The target was the signal recognition particle 19 kDa protein from unclassified Candidatus Bathyarchaeota, possibly one domain of it: MKRINGLVIWPAYIDSNKSRSQGRRIPRKLAVKAPKLDEIAKAAKELGFTPKIYPEKAYPRAPYEKSGVVIVTGKIKKTDFIKKLAAKILEARQARERFK
The starting binder, an antibody Fv with heavy (H:) and light (L:) chains each numbered sequentially, served as the template: VH: EVQLVESGGGLIQPGGSLRLSCAASGLKIRLYEISWVRQAPGKGLEWVSVIHANGRTEYADSVKGRFTISRDNSKNTLYLQMNSLRAEDTAVYYCARQYFSRFSWGQGTLVTVSS VL: DIQMTQSPSSLSASVGDRVTITCQASQDIYNFLNWYQQKPGKAPKLLIYDADILHTGVPSRFSGSGSGTDFTFTISSLQPEDIATYYCQQDIDDPYTFGQGTRLEIK

Folding the sequences together gives this model.
């Protein structure tokens, strides 16, 4: 497993609206539709990591979109981490819908 | 429905120790960040401590070194061990899920530190 | 630590009035801002999270707006049961600091 300080999390990594060539890095069934930067940051904090939000950064594969990015510090395997982020975001969305 | 129930408050002399408990139902505390928040009589809310899902803890500067947050995941219970208590620690102590989703607050437990 | 400053510290208003409370953060907190209502002897009750999202079961007369450092909480038509102290809280980074509170009274 690779130890990463300053792990870079682009929204495309976990976006179910993106293809693998467009930057998605987890299975579409585990991904979340149009994840937002604040959701990514909140999920990372919930998991016990320290996020920093950079809202004007452009993802290299889609530079015109300027999706922003979240940078996370801590020891974690990147693939497991981004799957956990997606799961936390999905759970939070479902909990909000369930209380309506 | 998430429910949080605090217990363990009481009257204690300065320098004493006390352990608060927070029994949770409706969520598994090992998966969620949960905080202690306190409110001195007639005063505002003050965040005290948090334990994150991965077990990392953080403390307000006013309690760092004296208070320890912990949990027993098998009992679904959160704890706050309070040592070297001072008069300014007198407050109602709340266990709170106050972050992201699944929000809930307990009803609080009163800790009075008085000579 | 991120300081949260509420204004005003207290206010009086009549039933039916529009009430506005502001909250200012000492640094950019994006939309990581919650609003709570607390009645005497009770635990705080979440009204609004993520700056402008109404929590389940909260009446629609309550609303929030803002982002970055400046935030506004509004009661569109004050009701007698809205007498309480109101707090903002940032949740971007620990310690998750609260504003000092705004005590709302009916004239």
């Amino acid at each position: 497993m690779k130890r990463i300080n300053g792990l870079v999390i682009w929204p495309a990594y976990i976006d179910s609206n993106k293809s693998r060539s467009q930057g998605r890095r987890i299975p579409r069934k585990l991904a979340v539709k149009a994840p937002k930067l604040d959701e990514i940051a909140k999920a990372a904090k919930e998991l016990g990591f320290t996020p920093k939000i950079y809202p004007e950064k452009a993802y290299p594969r889609a530079p015109y979109e300027k999706s922003g990015v979240v940078i996370v510090t801590g020891k974690i395997k990147k693939t497991d981490f981004i799957k956990k982020l997606a799961a936390k975001i999905l759970e939070a969305r479902q909990a909000r819908e369930r209380f309506k | 429905e998430v429910q949080l129930v605090e217990s363990g408050g009481g009257l204690i002399q300065p320098g004493g120790s006390l352990r608060l408990s927070c029994a949770a139902s409706g969520l598994k505390i090992r998966l969620y960040e949960i905080s202690w928040v306190r409110q001195a009589p007639g005063k505002g809310l003050e965040w005290v401590s948090v334990i994150h899902a991965n077990g990392r803890t953080e403390y307000a500067d006013s309690v760092k070194g004296r208070f320890t947050i912990s949990r027993d995941n098998s009992k679904n219970t959160l704890y706050l061990q309070m040592n070297s208590l001072r008069a300014e620690d007198t407050a109602v102590y709340y266990c709170a899920r106050q972050y992201f989703s699944r929000f809930s607050w307990g009803q609080g437990t009163l800790v009075t530190v008085s000579s | 630590d991120i300081q949260m400053t509420q204004s005003p510290s207290s206010l009086s208003a009549s039933v039916g009035d529009r009430v506005t409370i502001t909250c200012q953060a000492s640094q950019d907190i994006y939309n990581f801002l919650n609003w709570y209502q607390q009645k005497p002897g009770k635990a705080p009750k979440l009204l609004i999270y993520d700056a402008d999202i109404l929590h389940t079961g909260v009446p629609s007369r309550f609303s929030g707006s803002g982002s970055g450092t400046d935030f506004t909480f509004t009661i569109s038509s004050l009701q007698p049961e809205d007498i309480a102290t109101y707090y903002c809280q940032q949740d971007i980074d620990d310690p998750y600091t609260f504003g000092q509170g705004t005590r709302l009274e009916i004239k």
All structures and changes in binding described here were computed, not measured, and may be wrong.

The first design combined H:Asn54Tyr in CDR-H2 with L:Tyr49Phe in the light-chain framework. Computed binding went down sharply, and the template was kept. In the template, H:Asn54 packed against target Gly48, a loop residue, while L:Tyr49 made only slight contact with target Arg96. Neither new side chain could be placed reliably. The larger tyrosine may have suited the space beside Gly48 poorly, but the two mutations were not separated.

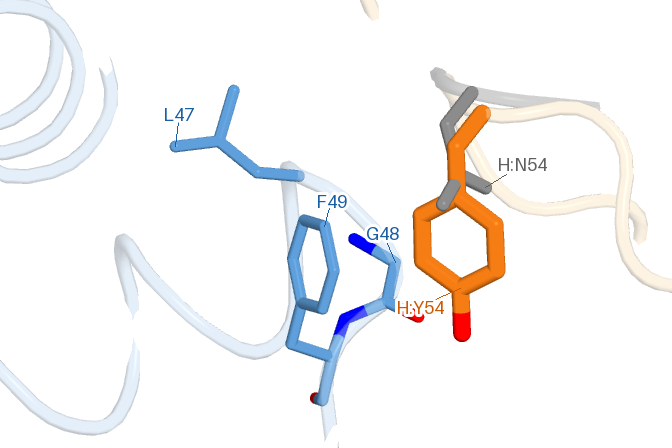
H:Asn54Tyr, with the variant laid onto the earlier design's pose, near target Leu47, Gly48 and Phe49; the old side chain is gray, the new one orange and the target's residues blue. Throughout, dashed lines are the polar contacts of just the one model drawn; only those that persist from model to model count as bonds in the text.

The next design carried H:Tyr32Asn in CDR-H1 and H:His52Arg in CDR-H2. Computed binding fell steeply, so neither mutation was carried forward. H:His52 had packed on target Gly48, whereas H:Tyr32 had no steady contact with the target. The variant's own contacts could not be modelled with confidence. Asparagine is much smaller than tyrosine and not aromatic, which may have disturbed the loop, though the pair leaves open which mutation did the harm.

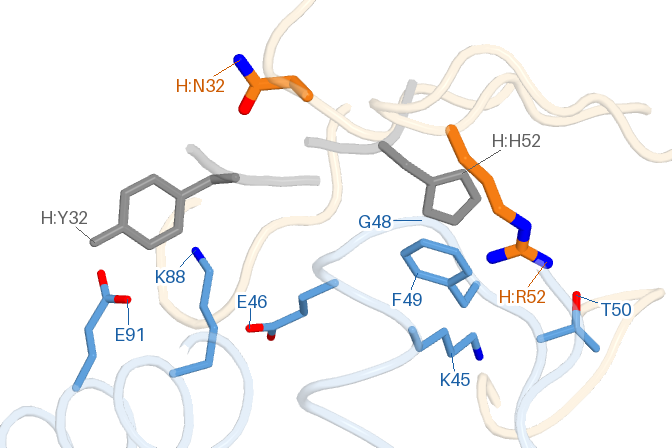
H:His52Arg and H:Tyr32Asn near target residues including Lys45, Glu46, Gly48 and Thr50.

L:Phe32Glu, in CDR-L1, was then tested alone. Computed binding went down by a wide margin, and the template stood. The original phenylalanine packed on target Lys42, in a helix, and target Ile53, in a strand. No dependable position was found for the glutamate. Its charge could in principle have suited Lys42, but it was probably a poor replacement for an aromatic ring against Ile53.

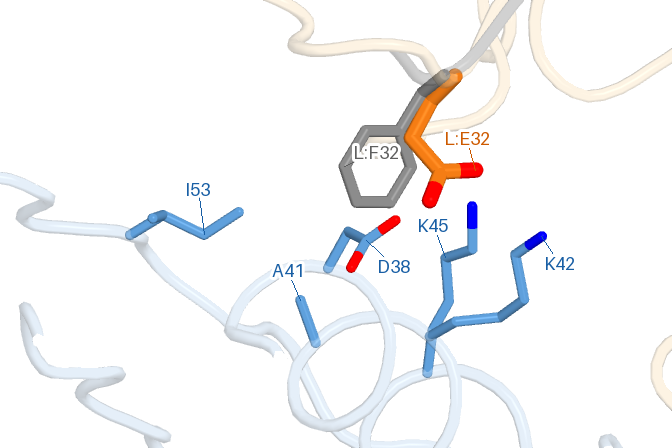
L:Phe32Glu near target Asp38, Ala41, Lys42, Lys45 and Ile53.

H:Arg56Asn shortened a side chain in CDR-H2. Computed binding dropped heavily, and arginine was retained. The side chain of H:Arg56 had formed a hydrogen bond to the backbone of target Gly48; the model gave no trustworthy contact for asparagine. Asparagine can also form hydrogen bonds, so its shorter reach is the likelier problem.

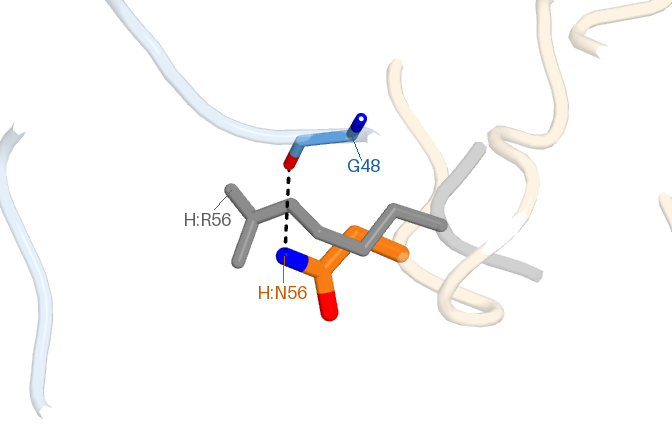
H:Arg56Asn near target Gly48.

Another design paired H:Ser101His in CDR-H3 with L:Asp94Gly in CDR-L3. Computed binding was essentially unchanged, and the template was not replaced. Neither original residue had a steady contact with the target. Histidine reached target Ala95, Arg98 and Phe99, but only lightly, and L:Gly94 remained without contact. Such weak new contacts apparently added little.

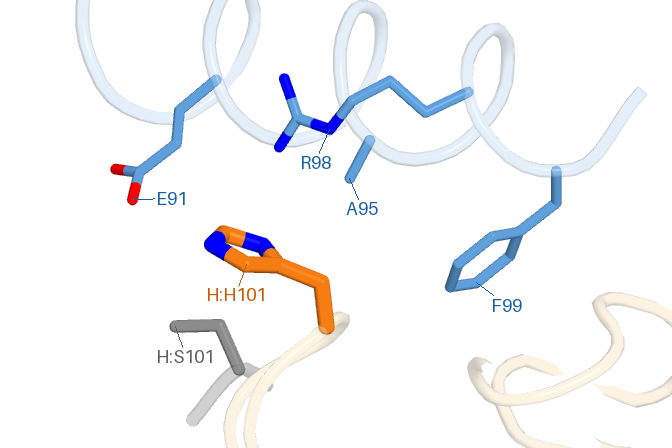
H:Ser101His, with the old binder laid onto the new pose, near target Glu91, Ala95, Arg98 and Phe99.

L:Tyr30Gly and L:Phe32Leu together altered two aromatic positions in CDR-L1. Computed binding went down sharply, leaving the template in place. L:Tyr30 had packed on target Ile53 and Pro55, with a side-chain hydrogen bond to the backbone of Ile53; L:Phe32 had covered target Lys42 and Ile53. The replacements had no reliably predicted contacts. Glycine has no side chain to offer and leucine has no ring, so lost aromatic surface is a reasonable explanation, without dividing the blame.

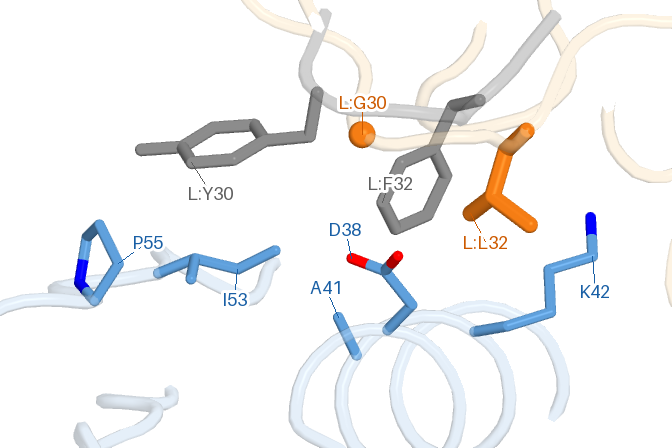
L:Phe32Leu and L:Tyr30Gly near target Asp38, Ala41, Lys42, Ile53 and Pro55.

In CDR-H3, H:Tyr99Arg was joined to H:Phe100Ile. Computed binding declined greatly, and both original residues stayed. H:Phe100 had packed on target Lys88 and Ala92, both helical, while H:Tyr99 had only grazed target Glu46. The model did not settle on a pose for either replacement. An arginine near Glu46 might have looked favorable by charge, but any such benefit did not rescue the pair; the loss of two aromatic rings may have mattered more.

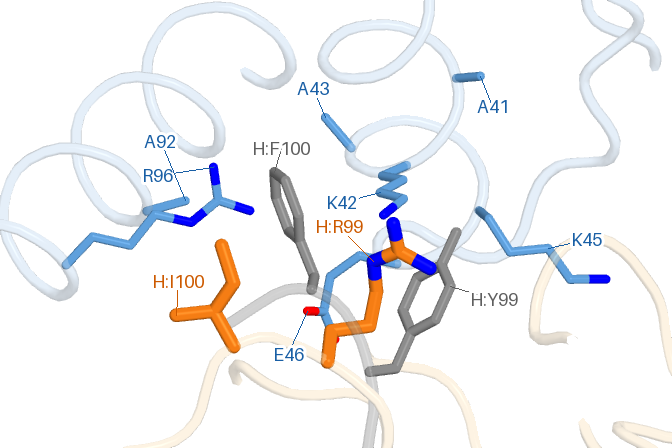
H:Phe100Ile and H:Tyr99Arg, with the variant laid onto the earlier design's pose, near target residues including Lys42, Glu46, Ala92 and Arg96.

L:Phe32Leu was next combined with L:Ile92Phe in CDR-L3. Computed binding again went far down, so the template was unchanged. L:Phe32 supplied the packing on target Lys42 and Ile53, whereas L:Ile92 made only a slight contact with target Lys45. The variant's contacts remained uncertain. Leucine's lack of a ring may have weakened the packing, but the effect of phenylalanine at position 92 could not be isolated.

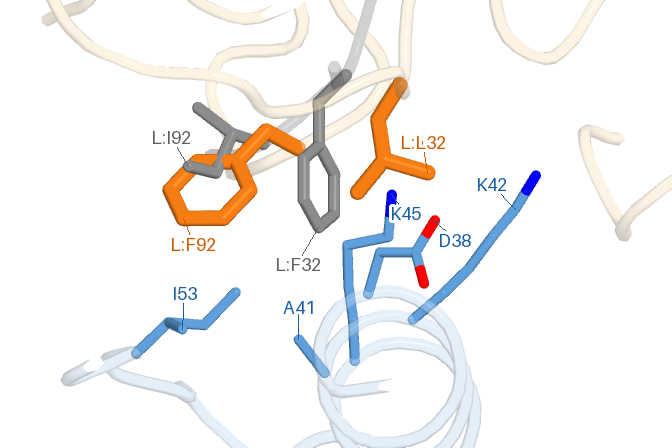
L:Phe32Leu and L:Ile92Phe near target Asp38, Ala41, Lys42, Lys45 and Ile53.

Two charge-preserving mutations, H:Glu33Asp in CDR-H1 and H:Arg97Lys in CDR-H3, were made together. Computed binding fell by a large amount, and neither was adopted. H:Glu33 had lightly touched target Lys45, and H:Arg97 had no steady target contact. The replacements could not be positioned confidently. As the charges were kept, the changes in side-chain size and shape may have been at fault, but the contacts do not show how.

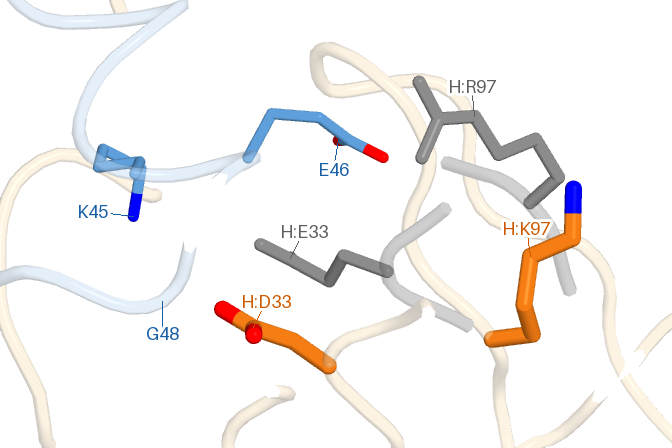
H:Glu33Asp and H:Arg97Lys near target Lys45, Glu46 and Gly48.

H:Ala53Leu in CDR-H2 accompanied H:Phe100Ile in CDR-H3. Computed binding went down markedly, with the template again retained. H:Ala53 had been only marginally in contact with target Glu46; H:Phe100 had packed on target Lys88 and Ala92. Neither new residue received a dependable placement. Isoleucine kept the greasy character of phenylalanine but not its flat ring, a possible cause that the accompanying leucine prevents from being confirmed.

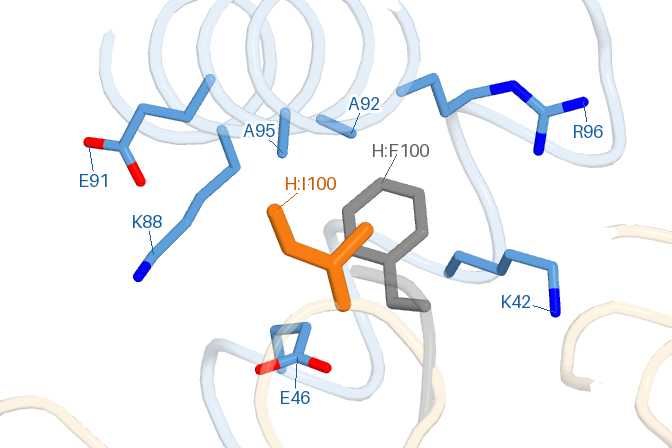
H:Phe100Ile near target residues including Lys42, Glu46, Lys88, Glu91 and Ala92.

L:Ile92Tyr was tested as a single mutation. Computed binding held level, and isoleucine remained in the template. The original side chain had met target Lys45 only lightly. Tyrosine extended that light contact to target Pro51, Lys52 and Ile53, consistent with its larger size, but made no firm new interaction.

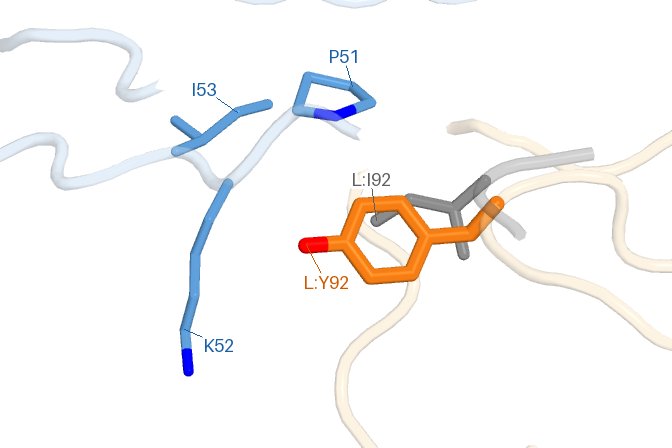
L:Ile92Tyr near target Pro51, Lys52 and Ile53.

H:His52Tyr was likewise tested alone. Computed binding went down severely, and histidine was kept. H:His52 had packed on target Gly48, but no convincing contact was predicted for tyrosine. The replacement was bulkier and less polar than histidine, which may have made it a poor fit in CDR-H2.

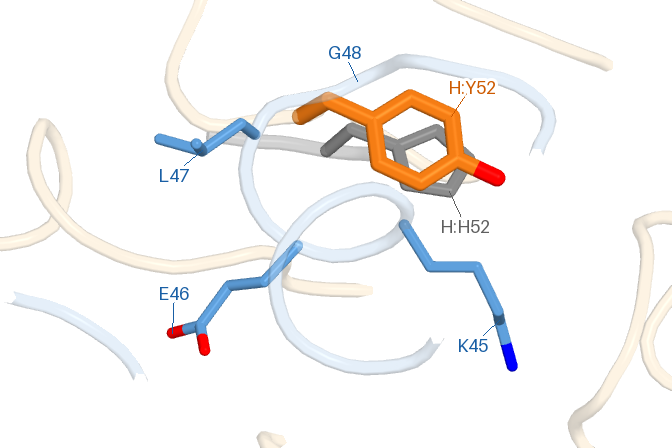
H:His52Tyr near target Lys45, Glu46, Leu47 and Gly48.

H:Arg97Gly removed a charged side chain from CDR-H3. Computed binding plunged, and arginine stayed. H:Arg97 had no steady contact with the target, so a lost direct interaction does not explain the result. Glycine is more flexible than arginine and may have loosened the loop.

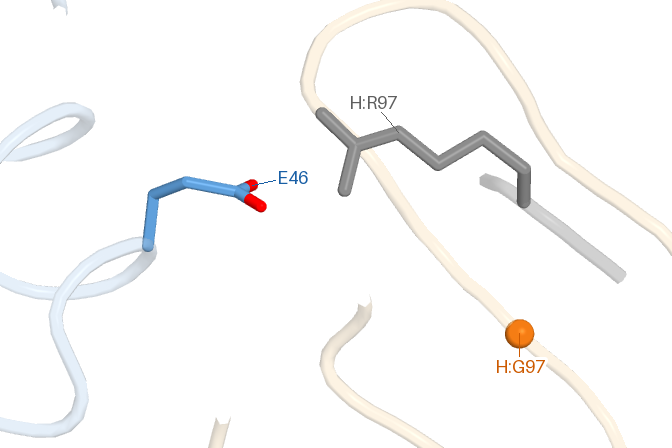
H:Arg97Gly near target Glu46.

L:Asn31Lys placed a positive charge in CDR-L1. Computed binding dropped far below that of the template, which was retained. L:Asn31 had formed a hydrogen bond to target Asp38, a helical residue. Lysine's opposite charge might have been expected to suit Asp38, yet no reliable pose emerged, and the contacts do not explain the failure.

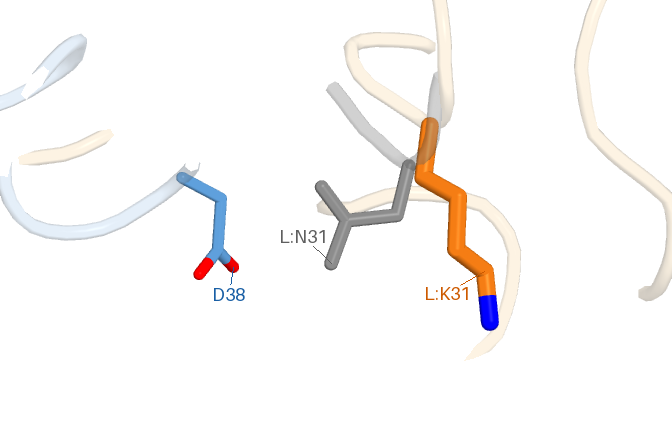
L:Asn31Lys near target Asp38.

L:Ile29Val in CDR-L1 was combined with L:Ile92Tyr in CDR-L3. Computed binding went up, and both mutations entered the template. L:Tyr92 now packed on target Ile53 and formed a side-chain hydrogen bond to its backbone, where isoleucine had only brushed target Lys45. Position 29 lacked steady target contact before and after. Since L:Ile92Tyr alone had changed little, the gain may have depended on the combination; L:Ile29Val was not tested by itself.

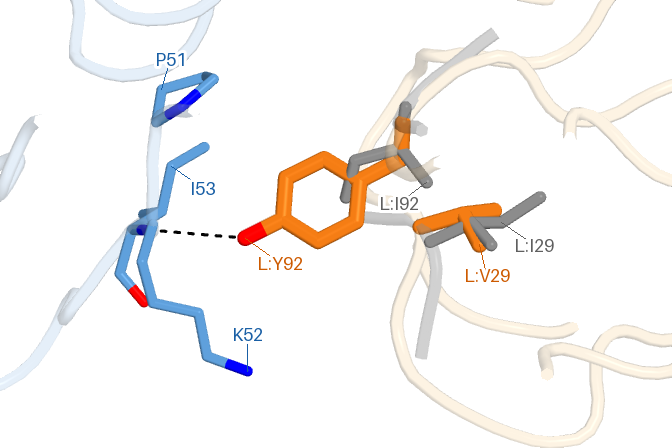
L:Ile92Tyr and L:Ile29Val near target Pro51, Lys52 and Ile53.

On this new template, L:Tyr30Phe was introduced. Computed binding rose, and phenylalanine was carried forward. L:Tyr30 had packed on target Ile53; L:Phe30 packed on both Ile53 and Pro55, while L:Phe32 also gained packing on Ile53. Phenylalanine kept the aromatic ring but was less polar, which probably suited these two nonpolar target residues.

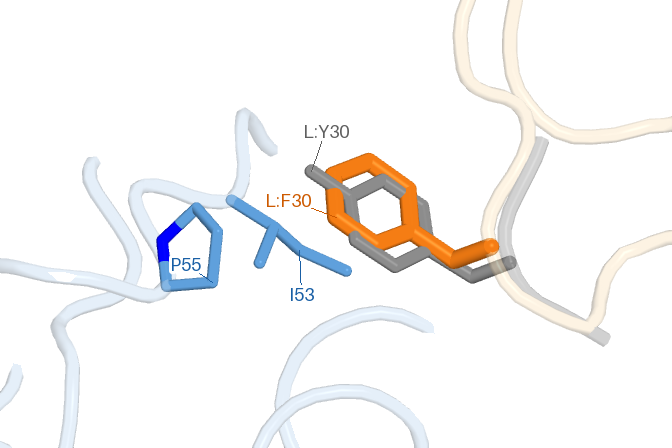
L:Tyr30Phe near target Ile53 and Pro55.

H:His52Arg and H:Glu58His then changed two CDR-H2 positions in the updated template. Computed binding went up, and both were accepted. H:Arg52 still packed on target Gly48, although its positive charge lay close to target Lys45. Position 58 had no steady target contact with either residue. Elsewhere, H:Phe100 lost packing on target Lys42 and L:Phe32 lost packing on target Ala41. These contacts do not account for the gain, nor can it be assigned to one mutation.

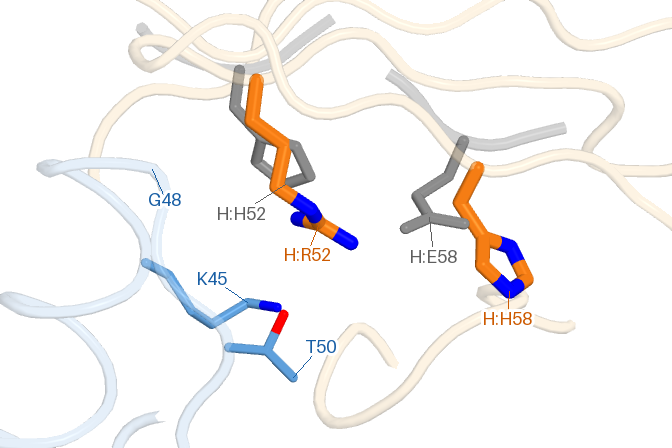
H:His52Arg and H:Glu58His near target Lys45, Gly48 and Thr50.

This last design was the best overall, with computed binding far above the start. It carried H:His52Arg, H:Glu58His, L:Ile29Val, L:Tyr30Phe and L:Ile92Tyr: VH: EVQLVESGGGLIQPGGSLRLSCAASGLKIRLYEISWVRQAPGKGLEWVSVIRANGRTHYADSVKGRFTISRDNSKNTLYLQMNSLRAEDTAVYYCARQYFSRFSWGQGTLVTVSS VL: DIQMTQSPSSLSASVGDRVTITCQASQDVFNFLNWYQQKPGKAPKLLIYDADILHTGVPSRFSGSGSGTDFTFTISSLQPEDIATYYCQQDYDDPYTFGQGTRLEIK

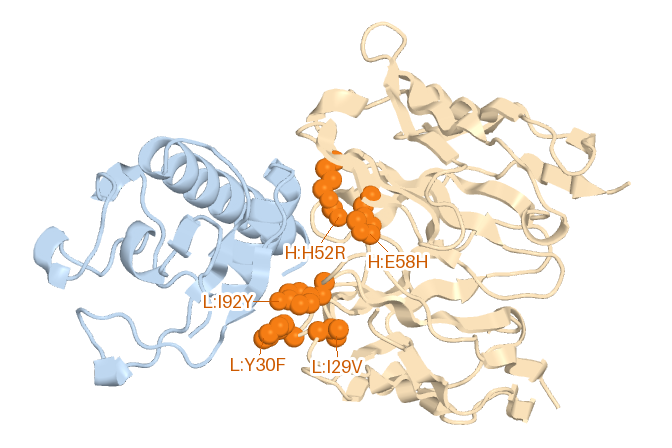
The whole final complex, with the target pale blue, the binder pale orange and the side chains that differ from the start shown as orange spheres.

Overall, the predictions favored a binder with aromatic side chains facing target Ile53 and Pro55. Phenylalanine was preferred over tyrosine at L:30, and aromatic L:32 appeared important: glutamate failed there alone, and leucine failed in two combinations. L:Tyr92 suited Ile53, but its benefit appeared only alongside L:Ile29Val. In CDR-H3, H:Phe100 packed on target Glu46, Lys88, Glu91 and Ala92 in the final model; isoleucine there was best avoided, although it was tried only in pairs.

Around target Gly48, the predictions supported keeping H:Asn54 and H:Arg56. Arginine at H:52 was favorable with H:Glu58His but not with H:Tyr32Asn, so its value seemed to depend on context; tyrosine there was disfavored. Polar and charged partners also mattered: L:Asn31 formed a hydrogen bond to target Asp38, and L:Asp50 formed a salt bridge with target Lys42 and Arg96. Lysine was a poor substitute at L:31 despite the nearby acid. Finally, H:Arg97 was worth preserving even without a direct contact, since glycine there was strongly disfavored, and lysine fared no better when paired with H:Glu33Asp.